Designing a minibinder against an RmlD substrate binding domain

The target is an RmlD substrate binding domain-containing protein from Alphaproteobacteria. Its site is an exposed strand edge flanked by helices and loops.

Target sequence: METDAVEPAEAYPASKIAAEATLRESGLNWSILRFPFVYGDGDGHLAMLPRHVAAFGFHPANRMSTVHHRDIATATKLALDGTFDGHIVNIADEAPTTIYELVDMVGESMPPSCEPMPDPWHLHIDASLARSLGFRPIVRTVYQAAQEGIL

Starting binder, 68 residues: MSFAERFAEQLRRNVGDVAEEERLRPDPAPDFEFTLAIPRDDGEASSRATIFIFGRDGEIYRLTVRLS

Folding the sequences together gives this model.
Amino acid sequence: METDAVEPAEAYPASKIAAEATLRESGLNWSILRFPFVYGDGDGHLAMLPRHVAAFGFHPANRMSTVHHRDIATATKLALDGTFDGHIVNIADEAPTTIYELVDMVGESMPPSCEPMPDPWHLHIDASLARSLGFRPIVRTVYQAAQEGIL
Amino acid sequence: MSFAERFAEQLRRNVGDVAEEERLRPDPAPDFEFTLAIPRDDGEASSRATIFIFGRDGEIYRLTVRLS
Repeated sequence: METDAVEPAEAYPASKIAAEATLRESGLNWSILRFPFVYGDGDGHLAMLPRHVAAFGFHPANRMSTVHHRDIATATKLALDGTFDGHIVNIADEAPTTIYELVDMVGESMPPSCEPMPDPWHLHIDASLARSLGFRPIVRTVYQAAQEGIL
Repeated sequence: MSFAERFAEQLRRNVGDVAEEERLRPDPAPDFEFTLAIPRDDGEASSRATIFIFGRDGEIYRLTVRLS
């Protein structure tokens, strides 16, 4: 019987902490890229939004930052070229969009909400640093993706 | 297709061939956000790069990408 422990409560956080410490101590130039809601190229993520709203209690009128898979790649190229060395950057397209709009684009539906919406922007991230360093999304809005047939 | 497989495919199309993919943790449910950590050697042009992917629920992948 193998005795490889895979579930000690501390092993998971410890391995992540160790990986981050190794990067910080390595003398390598590192960058960290944070992505909001990722969609594109038929991955089905937009169609799952009604389930996520139900599970997490989002208000469907919240404006949510998005990013297309292809722009994960363009941002990754910049990071690999050293553009983001030493930075933690948010990578997002140019148009936070309501969940109502996002689900409509893929033919799903959301029931209307009468709930209060105390923070309409809590699903937004500010990508201005990445843009100041040279990030330019090739899919600037989810509407562009719809028009180009790459949702 | 899992998140990591979709992401690796996008990297192949836009960055370079994924030479090696290793999941260090089980595949999670889809997530709203994730983080990449990308270490680089100082001043060295390399034909390979390592990318760590950290999912919301603590999924960790290591990808080795062959740069073209």

Every structure and effect on binding here comes from a computer prediction, and none from measurement. At the start, the binder's second strand pairs through its backbone with the target's strand around Ser31 and Leu33, while its first helix lies across the target's His69 to Lys77. Edits always name binder residues. Each design is built on, and compared with, the best one so far, called the working design.

With Glu33Leu and Arg40Leu, predicted affinity decreases. Binder Glu33 only grazes the target, but Arg40 forms a salt bridge with target Asp85 and a hydrogen bond to the backbone of target Leu80. A leucine side chain can make neither, a plausible cost, though the new complex is too uncertain to inspect.

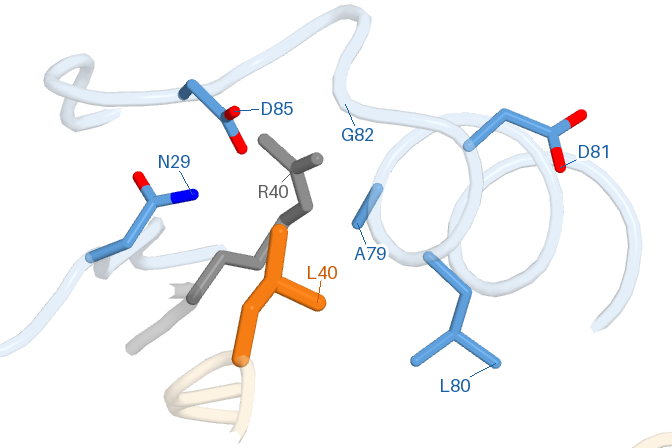
Arg40Leu near target Asn29, Leu80 and Asp85, with the old side chain gray, the new one orange and target residues blue. Each close-up shows one of several predicted models, with close polar atoms joined by dashes; the text goes by what most predictions agree on, which may be fewer bonds.

The design with Asn14Asp, Ala37Ser and Ile60Leu scores below the starting binder and has no reliable placement. Binder Asn14 rests on target Ala73, Ala37 just reaches target Leu23 and Ile32, and Ile60 has no steady partner. Added charge and polarity may suit these nonpolar neighbors poorly.

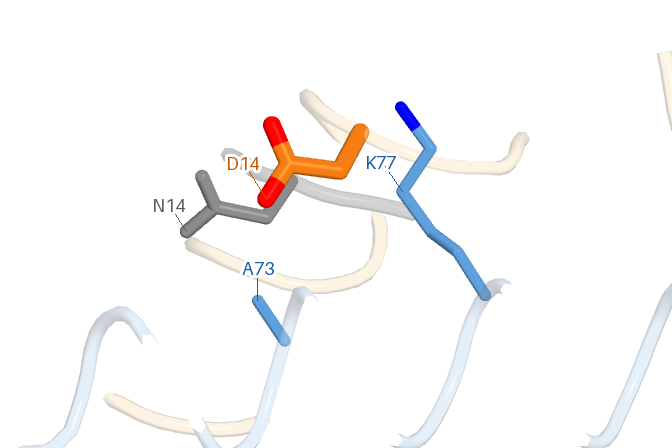
Asn14Asp beside target Ala73 and Lys77.

Together, Ala37Leu and Leu67Arg are predicted to stabilize the complex greatly. Leucine reaches where alanine falls short, packing against target Ala19, Glu20, Leu23 and Ile32. At binder position 67, a faint touch on target Leu80 becomes packing, a hydrogen bond to its backbone and a salt bridge with target Asp81. Filling a greasy patch and satisfying polar groups could both help, so the credit is shared. This becomes the working design.

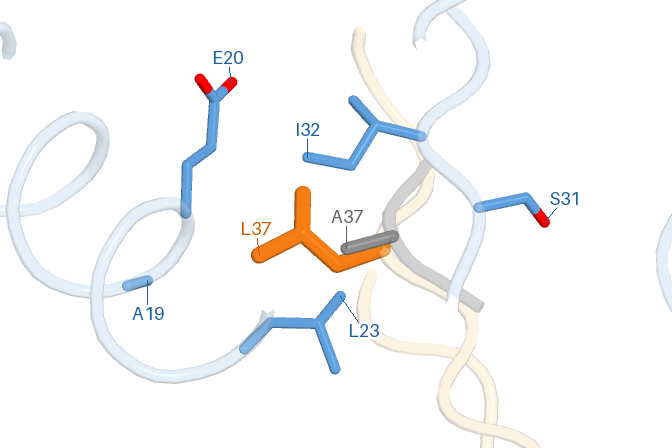
Ala37Leu among target Ala19, Glu20, Leu23 and Ile32.

Ala29Leu, Phe34Val and Ala49Asp give a poorer predicted binder. Valine keeps the backbone bond to target Phe35 but loses the ring's reach to target Val38 and Ile72. Binder Asp49 puts a charge against nonpolar target Leu80, another possible penalty, while position 29 stays out of steady contact.

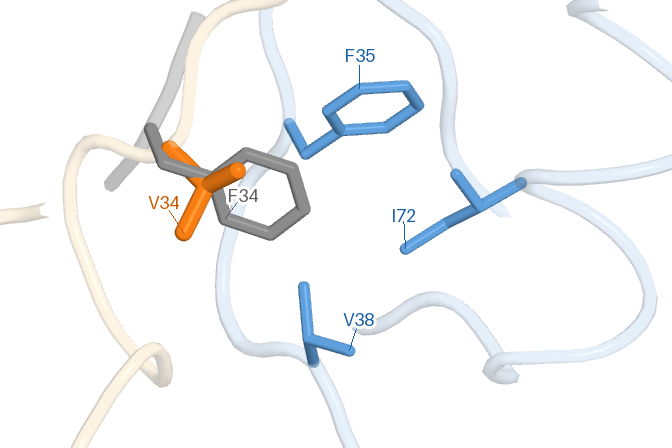
Phe34Val with target Phe35, Val38 and Ile72.

Predicted affinity decreases sharply with Phe3Asn, Phe34Tyr and Ile51Ala. The binder shifts: its residue 3 leaves target His69 for a hydrogen bond with His45, its Tyr34 loses the backbone bond to target Phe35, and its Ala51 has no steady contact. Binder Arg67 also lets go of target Leu80. Such broad movement cannot be pinned on one edit.

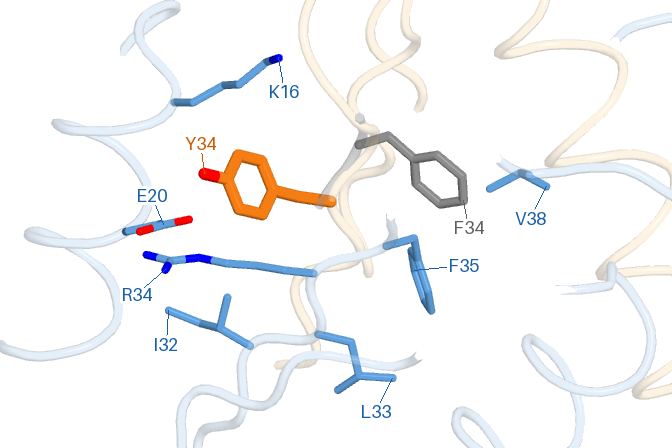
Phe34Tyr near target Leu33, Arg34 and Phe35.

Next, Leu36Met with Asp57Ser scores below the working design. Methionine keeps the strand pairing and adds packing on target Leu33 and Thr76 to that on Phe35, while binder position 57 has no steady partner either way. The contacts do not explain the loss.

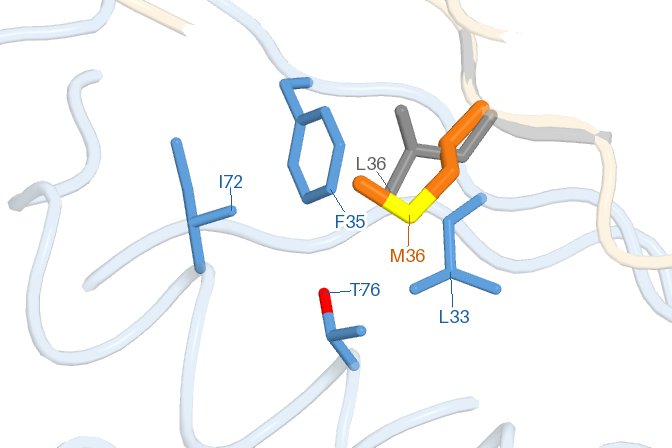
Leu36Met with target Leu33, Phe35 and Thr76.

Leu37Ile and Ile38Tyr are predicted to destabilize the complex severely, and no trustworthy arrangement emerges. Both sit in the pairing strand, where binder Leu37 covers the patch at target Leu23 and binder Ile38 bonds to the backbone of target Ser31 and packs on Leu33. Branching nearer the backbone at 37, or a bulky ring at 38, may spoil this fit.

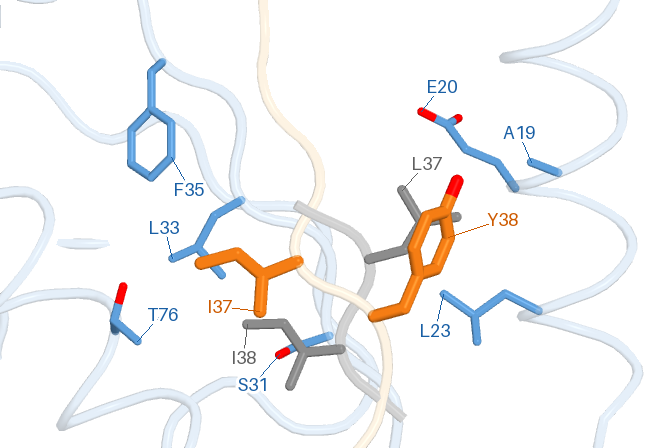
Leu37Ile and Ile38Tyr near target Ala19, Leu23, Ser31 and Leu33.

Combining Leu36Tyr with Arg67Trp makes a much poorer predicted binder. Tyrosine gains packing on target Leu33 and Ile72, but binder Leu37 loses target Glu20. Tryptophan still lies on target Leu80, without arginine's hydrogen bond or its salt bridge to target Asp81. Extra packing apparently fails to make up for these losses.

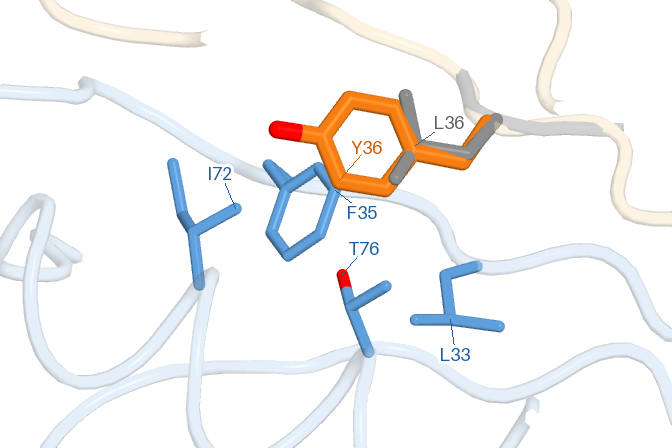
Leu36Tyr with target Leu33, Phe35 and Ile72.

With Arg6Tyr, Val15Trp and Phe32Trp, predicted affinity decreases. Binder Tyr6 gives up arginine's hydrogen bonds to the backbone of target Asp41 and Gly42. Binder Trp32 keeps its aromatic neighbors but loses target Leu49 and Met64, and its backbone bond moves from target Phe37 to Val38. Binder Trp15 reaches no new partner. The larger rings seem to offer little in return.

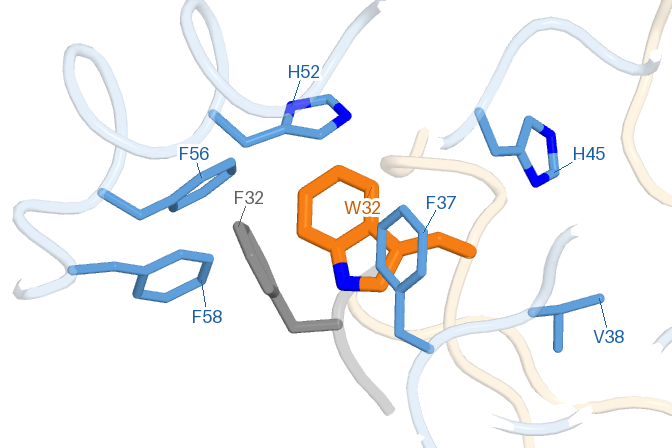
Phe32Trp among target Phe37, His52, Phe56 and Phe58, with the old binder laid onto the new pose.

The design carrying Phe34Ala and Ile38Ser scores far below the working design and cannot be placed with confidence. Shrinking these side chains presumably removes packing on target Phe35, Val38 and Ile72 at one end of the strand pairing and on target Leu33 farther along. Backbone bonds may need that nonpolar cover.

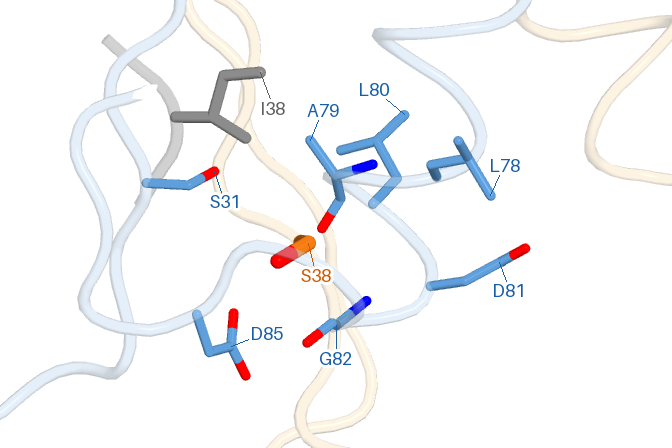
Ile38Ser near target Ser31 and Leu80, laid onto the earlier design's pose.

Pro30Arg and Asp42Thr are predicted to destabilize the complex greatly, again leaving its geometry uncertain. Binder Pro30 packs on target His52, whereas binder Asp42 only brushes target Asn29. Proline restricts backbone motion, so replacing it could loosen its loop, but the two effects cannot be separated.

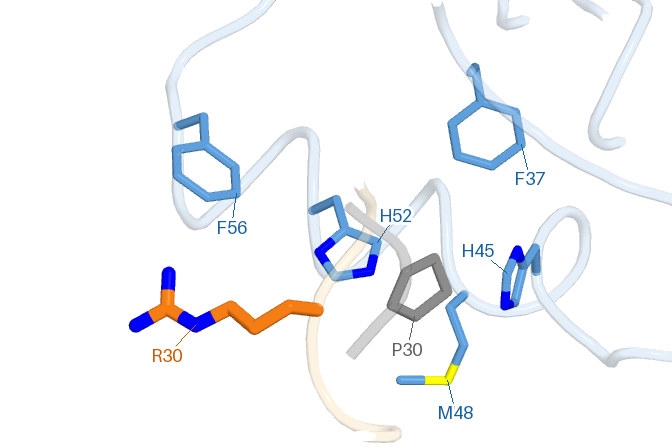
Pro30Arg near target His45, Met48 and His52, laid onto the earlier design's pose.

Phe3Arg, Asp42Met and Arg67Tyr yield a poorer predicted binder. The binder moves, its residue 3 trading target His69 for His45 and His52, and its Met42 scarcely meets target Leu28. Like tryptophan earlier, tyrosine at 67 retains packing on target Leu80 but drops both polar links, suggesting that arginine's charged tip matters.

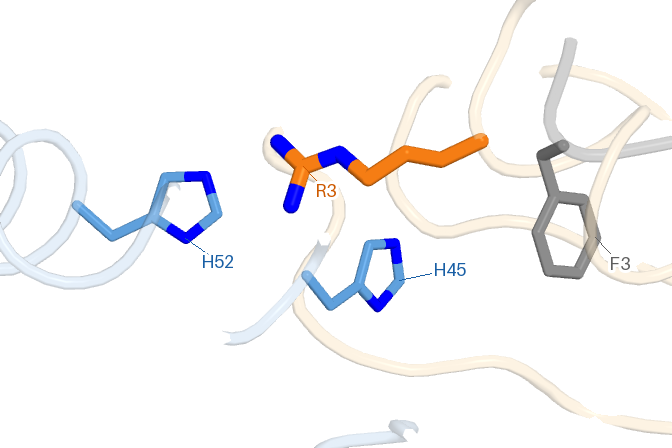
Phe3Arg beside target His45 and His52, with the old binder laid onto the new pose.

Predicted affinity increases with Asn14Arg and Pro39Gly. Arginine keeps the packing on target Ala73 and is long enough for a salt bridge with target Asp41, despite nearing the like charge of target Arg70. Glycine gives up proline's packing on target Leu23 but may let the strand settle more freely. Either could be responsible, and both join the working design.

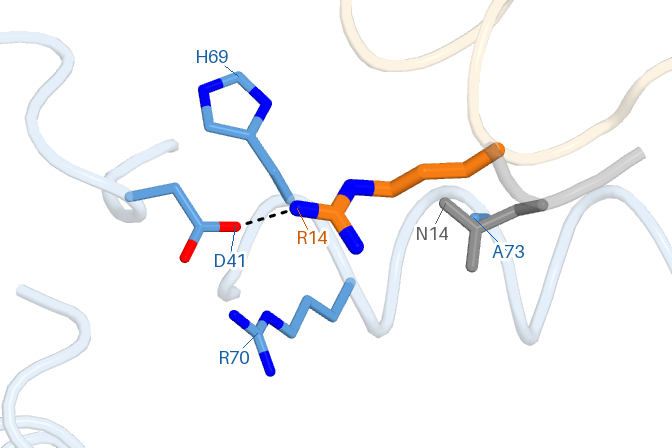
Asn14Arg with target Asp41, Arg70 and Ala73, with the old binder laid onto the new pose.

The combination of Phe3Glu, Gln10Arg and Pro30Arg scores far below this new working design. Binder residue 3 loses target His45 and Met48, residue 10 loses target His69, and residue 30 has no steady contact before or after. The binder shifts, and its helix surrenders packing on target Ile72 and Thr76, perhaps because the new charges seat it badly.

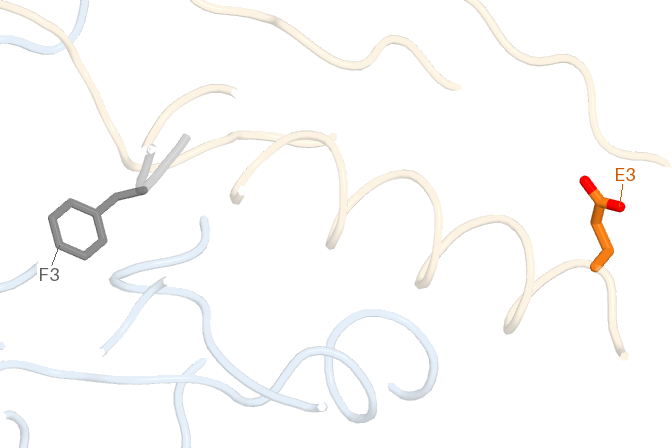
Phe3Glu, with the old binder laid onto the new pose and no target residue close enough to draw.

Leu11Tyr, Phe34Tyr and Phe54Tyr produce a better predicted binder. Binder Tyr11 extends from target Thr76 to Leu80, plausibly covering more nonpolar surface. Binder Tyr34 keeps its backbone bond to target Phe35, and binder Tyr54 keeps its packing on target Lys16 and Ala19. All three enter the working design. Phe34Tyr also appeared in a losing design, so an edit's company matters.

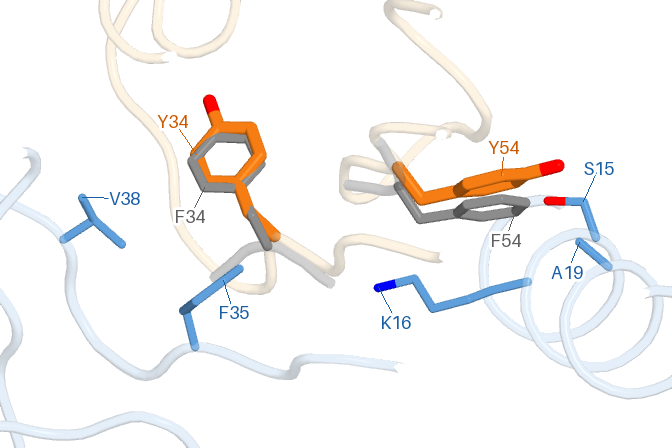
Phe54Tyr and Phe34Tyr near target Lys16, Ala19 and Phe35.

With Val18Ile and Ile60Arg, predicted affinity decreases steeply. Neither position holds a steady target contact, old or new, so direct contacts give no explanation. The binder nevertheless shifts and loses packing on target His45, Phe56 and Leu80, possibly through a change in its own fold.

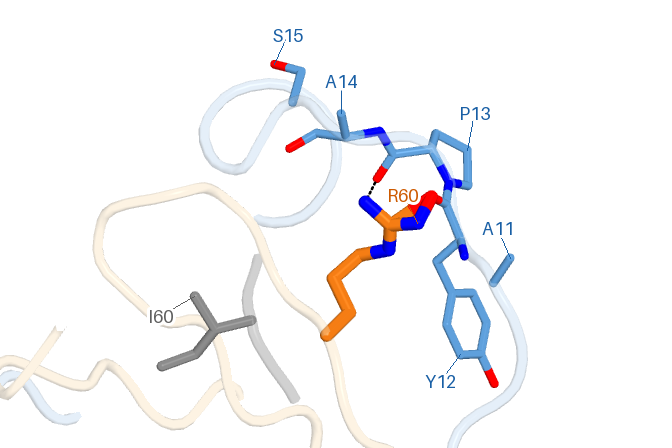
Ile60Arg near target Tyr12 and Ser15, with the old binder laid onto the new pose.

Phe3Leu and Phe7Trp are predicted to destabilize the complex markedly. Binder Trp7 leaves target Thr76 and spreads over target Phe35, Val38, His69 and Ile72, much of it ground that binder Phe3 held. Binder Leu3 turns to target Asp43 and His45, and the helix loses further packing on target His69 and Arg70. The original two rings probably share this surface better.

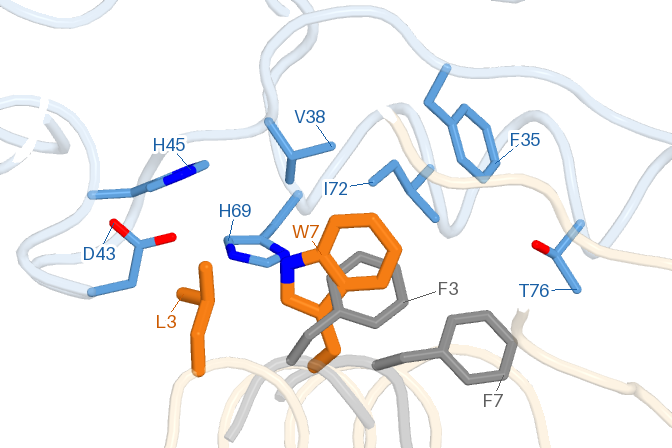
Phe7Trp and Phe3Leu around target Val38, His45, His69 and Ile72.

The best design overall carries Leu11Tyr, Asn14Arg, Phe34Tyr, Ala37Leu, Pro39Gly, Phe54Tyr and Leu67Arg. It scores far above the start, with a confidently modelled interface.

Final sequence: MSFAERFAEQYRRRVGDVAEEERLRPDPAPDFEYTLLIGRDDGEASSRATIFIYGRDGEIYRLTVRRS

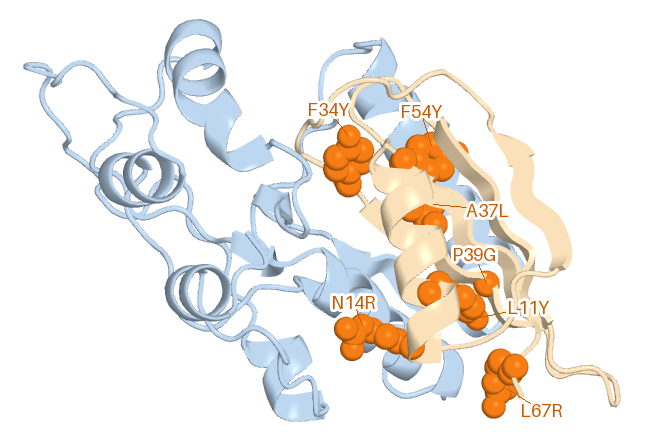
The final complex, with the target pale blue, the binder pale orange and side chains that differ from the start as orange spheres.

The predictions favor a binder whose positions 34, 36, 38 and 40 pair with the target's strand edge and the loop just beyond. Along that stretch they favor an aromatic ring at binder position 34, leucine at 36, isoleucine at 38, and leucine at 37 for the patch formed by target Ala19, Leu23 and Ile32. In the binder's helix, Phe3, Phe7 and Tyr11 cover the target from Val38 and Ile72 to Leu80, while in its loop Phe32 meets target His52, Phe56 and Phe58.

Around this core, the predictions favor arginines: binder Arg6 for the backbone of target Asp41 and Gly42, binder Arg40 for target Asp85, and binder Arg67 for the backbone of target Leu80. Binder Arg14 is also kept, though its salt bridge, like that of Arg67, is absent from the final model. The predictions disfavor shrinking the strand's nonpolar side chains, enlarging those at 36 or 38, replacing binder Phe3 or Pro30, and trading those arginines for side chains that only pack. Since edits always came in groups, each preference remains an inference.